# A helical minibinder on the sheet surface of an invasion associated locus B protein

The surface covered by the binder was a stretch of β-strands, with exposed aromatic and aliphatic side chains among charged ones, bordered by loops and an N-terminal arm. It belonged to an invasion associated locus B family protein from Alphaproteobacteria. All structures and binding outcomes described here were computed from models, not measured.

Target sequence: MADLALADNRQLLGTYRDWDAFMLKKSNGEKVCYMISIPKSSKPSTLRHGNPFLTVSHKPARKIKNEVNFVVGYNFKKNSRVTMRIDKKSTFRLFTEGDGAWGDDMKADNAMTQAMKRGSALIMSGQSGRGNNTSYRFSLSGFTAAHNAITKACR

Starting binder, 87 residues: MKKTKKEKKKEEKRRKYVKQRRGKKDGGMPLYVYLDVVLRILKQKGIDPKSKEGKRIIKRELAEYFDKYLDFSDDDAKVYLRVLKEL

Computed backbone of the complex, before any changes:
Amino acid sequence: MADLALADNRQLLGTYRDWDAFMLKKSNGEKVCYMISIPKSSKPSTLRHGNPFLTVSHKPARKIKNEVNFVVGYNFKKNSRVTMRIDKKSTFRLFTEGDGAWGDDMKADNAMTQAMKRGSALIMSGQSGRGNNTSYRFSLSGFTAAHNAITKACR
Amino acid sequence: MKKTKKEKKKEEKRRKYVKQRRGKKDGGMPLYVYLDVVLRILKQKGIDPKSKEGKRIIKRELAEYFDKYLDFSDDDAKVYLRVLKEL
Repeated sequence: MADLALADNRQLLGTYRDWDAFMLKKSNGEKVCYMISIPKSSKPSTLRHGNPFLTVSHKPARKIKNEVNFVVGYNFKKNSRVTMRIDKKSTFRLFTEGDGAWGDDMKADNAMTQAMKRGSALIMSGQSGRGNNTSYRFSLSGFTAAHNAITKACR
Repeated sequence: MKKTKKEKKKEEKRRKYVKQRRGKKDGGMPLYVYLDVVLRILKQKGIDPKSKEGKRIIKRELAEYFDKYLDFSDDDAKVYLRVLKEL
């Protein structure tokens, strides 16, 4: 096994450049398929960013498709929005709660996913609870391949 | 300042959406997702997760995970016990 075993029913579907794709069968029999990436850069470099990451998930038993989730190592400023900007073209706003940010609904998640399939890179920009402006650059290299893998696995 | 009725309703919709998306069993951050991220970070740093240094980092990240996230599902417990066998 090329991967550390985290659970008996977790499968690495593949590593697609800057995106890893997984399938997990939960103890209740539900499948969850997810893909993850971490930033290429985190700004400002002087802040403690923790382990920021971006996920796209399918949870078919819950009728969730293309859930986009962005997580950081701090709590976002209350009622703030995170901006996702893809290749200076598409812009999306994500609502925040605690250390996480999500699309407003499945229509927004689908639009972000389609834009990410077409893109090369994206920047997530937000505000910490302490008032710091933060920015994270992610590569979309391998995004479509990872997305195809999780979509096939959670069909 | 007291929030308007419209603002309260919007906040409740968002909380319901987050709860639905993360679920009660997924209400916090699933440990398996968090650890997959840690493993990706170790790979980027060229650190073998089974090395002494890799294991030390994973232990630290587990401590930070449990300090930060309140929910602990049955699936999180299985992941935790499995990872302990590796450490």

Binder helix 2 lay across the strands, helix 1 covered target Phe95 and Trp102, and helix 4 met Leu4 and Leu6 of the arm. Each mutant was made from, and compared with, the current lead, initially this starting binder.

## The hydrophobic contacts

With R22M, I58Q, V79Y and E86L, the modelled interface deteriorated. In helix 1, Met22 packed on target Trp102 as arginine had, while Gln58 in helix 3 lost a marginal contact with target Leu4. In helix 4, Tyr79 exchanged packing on target Leu6 for a hydrogen bond to its backbone, and Leu86 moved from Leu4 to Leu6. Binder Leu39 and Lys50 also released the arm, suggesting a poorer fit there.

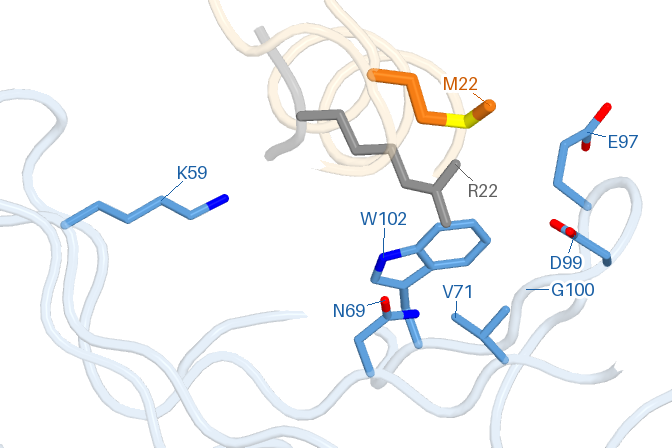
R22M near target Trp102, with the old side chain gray, the new one orange and target residues blue. Throughout, dashed lines are the polar contacts of just the one model drawn; the description keeps to bonds found in a majority of the models.

Combining V18E in helix 1, D36L and V37M in helix 2, and V83M in helix 4 was predicted to be strongly deleterious. The complex could not be modelled reliably, so only the original contacts offered clues. Val18 had packed on target Phe95 and Trp102, an unpromising setting for a charge. Asp36 had formed a salt bridge with target Arg10 and a hydrogen bond with Tyr34, neither possible for leucine. Val37 had rested on target Ile36 and Phe53, and Val83 on Leu6, where methionine may have been too long.

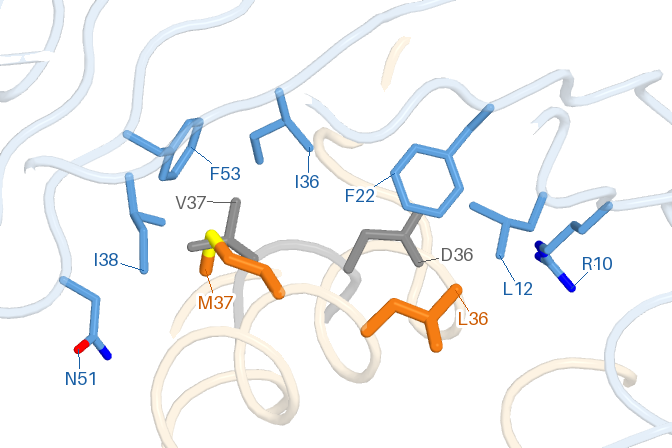
D36L and V37M near target Arg10, Phe22, Ile36 and Phe53.

The mutant carrying R22M, Y32A, L39I and R40Y was predicted to bind far more weakly. The binder shifted, although Met22 stayed on target Trp102. Along helix 2, Ala32 gave up packing on target Leu24 and Tyr34, Ile39 left Leu4 and Leu6, and Tyr40 could not reproduce arginine's salt bridges to Asp18 and Asp20. The losses may have compounded one another.

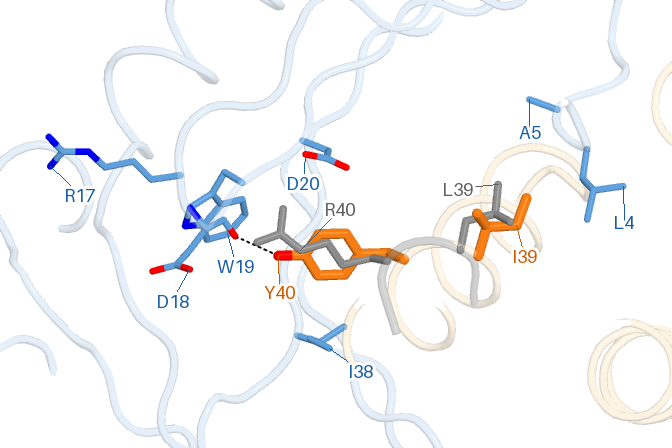
L39I and R40Y near target Leu4, Asp18, Asp20 and Ile38.

## The polar margins

K68R with V79L was predicted to be neutral. Arg68 in helix 3 packed on target Gly73, which lysine had only grazed. Leu79 kept the contact with target Leu6, although binder Val83 lost its own.

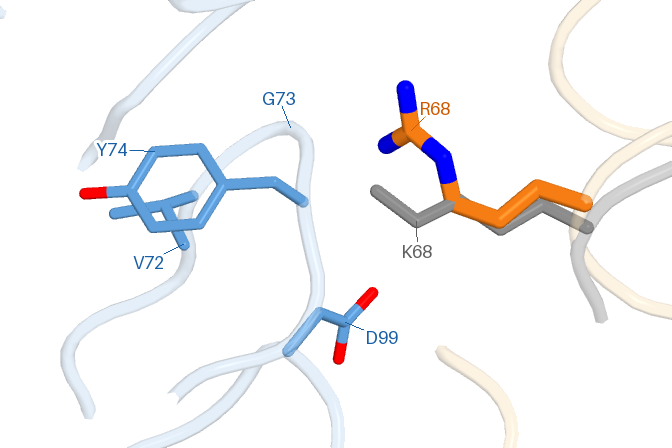
K68R beside target Val72, Gly73 and Asp99.

Predicted affinity was also essentially unchanged by R14Y and Y69S. Tyr14 in helix 1 stayed on target Phe95 and replaced a like-charge approach to Arg81 with a hydrogen bond. Ser69, in a loop, lost tyrosine's packing and hydrogen bond with target Asp99, so gain and loss may have cancelled.

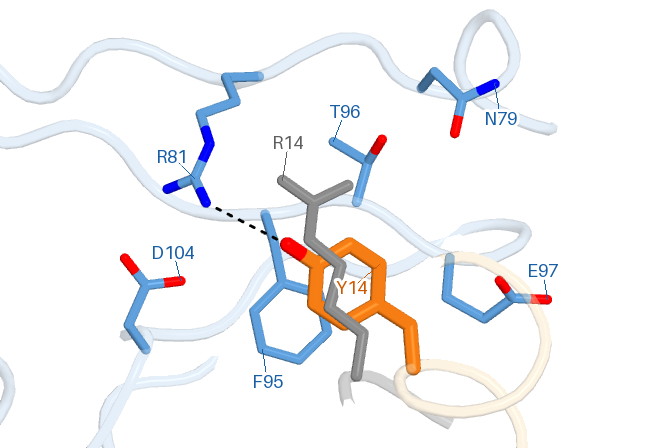
R14Y beside target Arg81 and Phe95.

E11D and K43E left predicted binding about the same. Position 11 in helix 1 only brushed target Asn79 with either acid. Glu43 in helix 2, replacing a lysine that grazed target Thr15, brought negative charge near Asp20 without evident net cost.

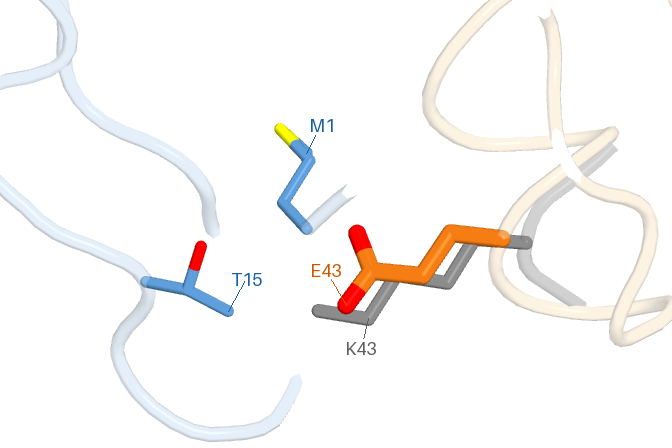
K43E near target Met1 and Thr15.

## Helix 1 and the end of helix 2

With R14N and Q44R, the modelled interface improved, and this mutant became the current lead. Asn14 retained packing on target Phe95 without placing positive charge beside Arg81. Arg44 in helix 2 kept glutamine's contact with target Ile38 and added hydrogen bonds to the backbone of Ile38 and Pro39, despite nearby Lys40. Either could have helped, though relieving the repulsion with tyrosine had brought no net gain alongside Y69S.

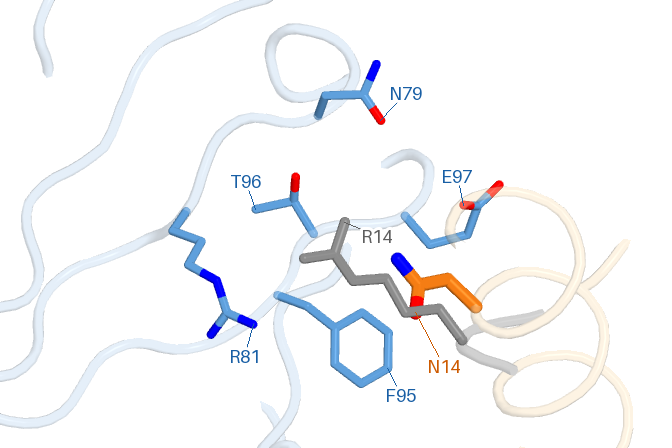
R14N near target Asn79, Arg81 and Phe95.

Adding R15K, R22T, M29P and K43R made predicted binding stronger, and all were carried forward in the new lead. Arg43 traded lysine's hydrogen bond to target Thr15 for a salt bridge with Asp20 and packing on Met1. Lys15 in helix 1 stayed on target Glu97, though close to Lys78. Thr22 lost the salt bridge to target Asp99 seen in the preceding lead, and most contact with Trp102. Pro29 kept target Phe53 but lost Val71. Proline may have stiffened the loop before helix 2, and binder Val18, Val33 and Val37 gained hydrophobic packing, but no change was isolated.

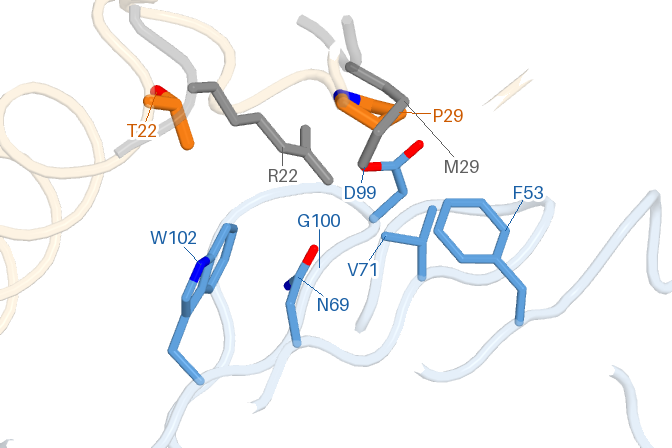
R22T and M29P near target Phe53, Val71, Asp99 and Trp102.

K15R with R44E had no appreciable effect on predicted affinity. Arg15 formed a salt bridge with target Glu97. Glu44 remained on target Ile38 but lost the backbone bond to Pro39 and approached the like-charged Asp18, possibly offsetting that bridge.

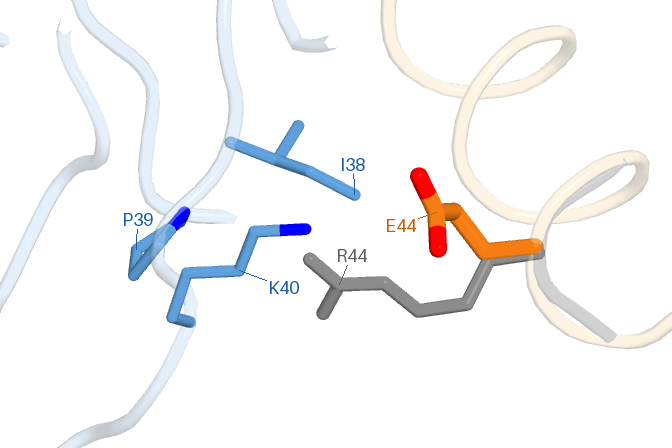
R44E beside target Ile38, Pro39 and Lys40.

Pairing K15R with Q20E was likewise predicted to be neutral. The bridge to target Glu97 reappeared, while position 20 in helix 1 lost only a glancing contact with target Arg62. That exposed bridge therefore seemed worth little.

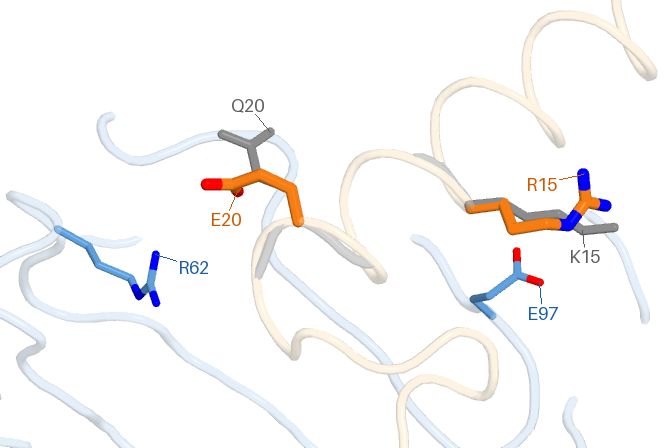
K15R and Q20E near target Glu97 and Arg62.

## The strands and the N-terminal arm

Under Y32A and E86A, predicted binding held roughly steady. The alanines largely gave up packing on target Leu24 and Tyr34, and on Leu4, respectively. The contacts did not explain this tolerance, but Y32A alone now seemed an unlikely cause of the earlier large deterioration.

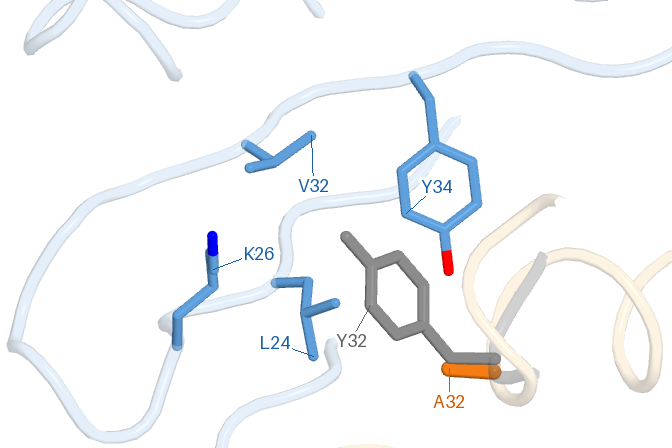
Y32A near target Leu24 and Tyr34.

Predicted affinity was lower with Y17E, L35F, K50R and D75N. Glu17 in helix 1 still touched target Phe95, but put an acid near a partly acidic surface. Phe35 in helix 2 reached target Leu4 as well as Leu6, whereas loop residue Arg50 lost packing on Ala2 and Leu4. Asn75 in helix 4 lost aspartate's contact with target Lys26 and hydrogen bonds to Ser27. Binder Arg21 also swung from target Lys59, Ile64 and Glu67 toward Phe95 and Trp102, so both flanks may have suffered.

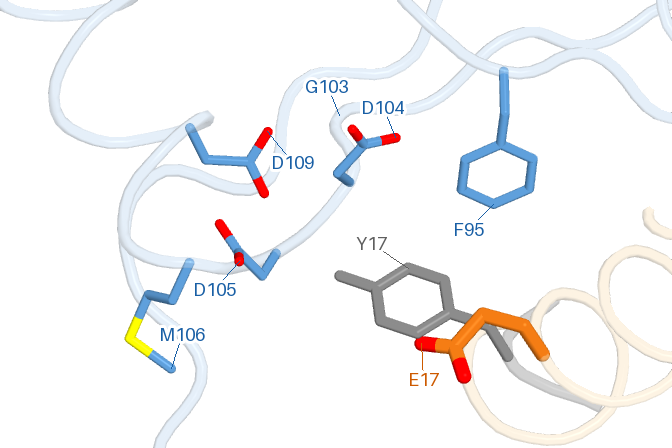
Y17E near target Phe95, Asp104, Asp105 and Asp109.

R40L and I47V were predicted to be neutral. Leu40 lost the salt bridges to target Asp18 and Asp20 but packed on Asp20, Ile36 and Ile38, so hydrophobic contact may have compensated. Loop position 47 made no lasting contact with either side chain.

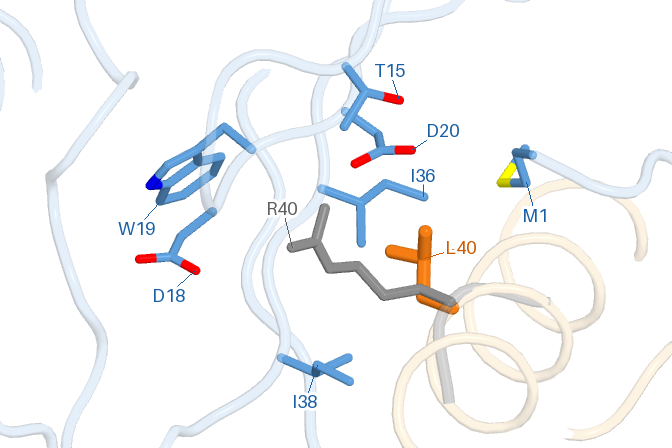
R40L near target Asp18, Asp20, Ile36 and Ile38.

The mutant bearing D48E and V83H was predicted to bind more weakly. Loop position 48 lost only a faint contact with target Ala2. His83 packed on target Leu4 instead of Leu6, and binder Leu35, Val37 and Leu39 each lost hydrophobic contact. The bulkier, more polar ring was the likelier cause.

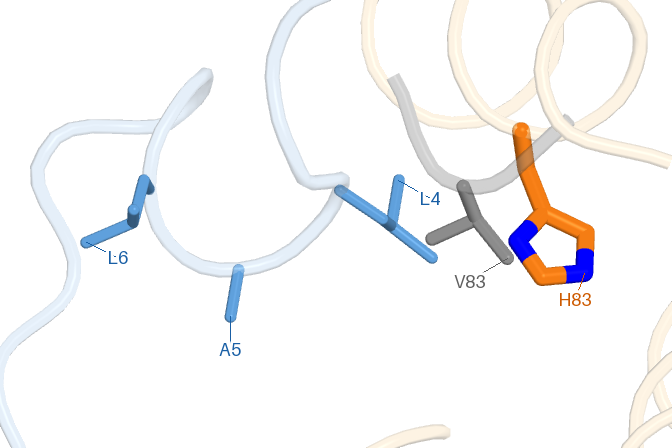
V83H beside target Leu4, Ala5 and Leu6.

K19E, R43K, K68R and V79L together left the modelled interface about as favorable as before. Position 19 in helix 1 stayed clear of the target, and Lys43 lost the contacts with target Met1 and Asp20. Arg68 kept lysine's salt bridge to target Asp99, adding packing on Gly73 and a hydrogen bond to target Asn75. This may have balanced the loss of target Leu6 by binder Leu35, Leu39 and Leu79.

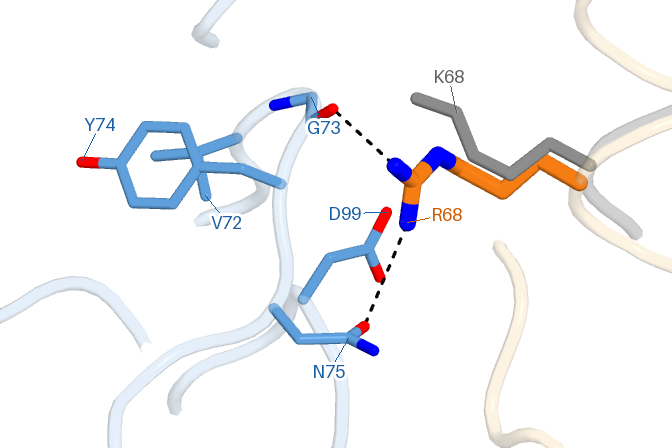
K68R near target Gly73, Asn75 and Asp99.

## The interface as a whole

The best design carried R14N, R15K, R22T, M29P, K43R and Q44R. Its interface was modelled with confidence, and its predicted binding was far stronger than that of the starting binder.

Final sequence: MKKTKKEKKKEEKNKKYVKQRTGKKDGGPPLYVYLDVVLRILRRKGIDPKSKEGKRIIKRELAEYFDKYLDFSDDDAKVYLRVLKEL

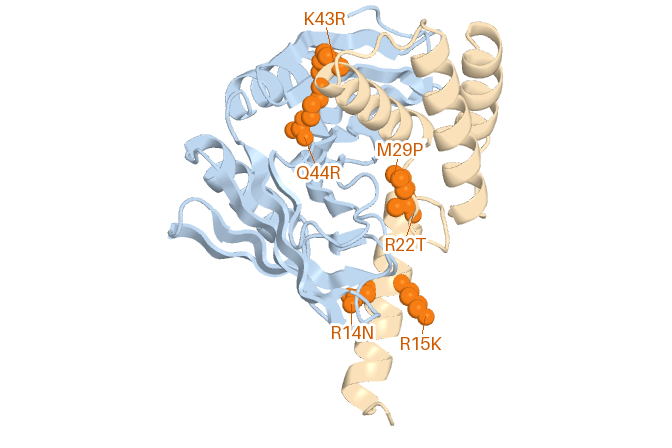
The final complex, with the target pale blue, the binder pale orange and side chains differing from the start as orange spheres.

The predictions favored compact hydrophobic side chains at binder positions 18, 33, 37, 39 and 83, covering target Phe95, Trp102, Tyr34, Phe53, Ile36 and the arm's leucines. Around them, binder Asp36 paired with target Arg10, Arg21 with Glu67 and Asp109, and Asp75 with Ser27. The best design also had a neutral residue facing target Arg81, proline at 29, and arginines at 43 and 44 reaching target Asp20 and the Pro39 backbone. Position 40 accepted arginine or leucine, and positions 15, 32 and 68 were permissive.

The predictions argued against acids at 17 or 18, bulky side chains at 37, 79 or 83, tyrosine at 40, and removal of Asp36 or Asp75. Each appeared only in combination with other changes, so the individual contributions remained inferences.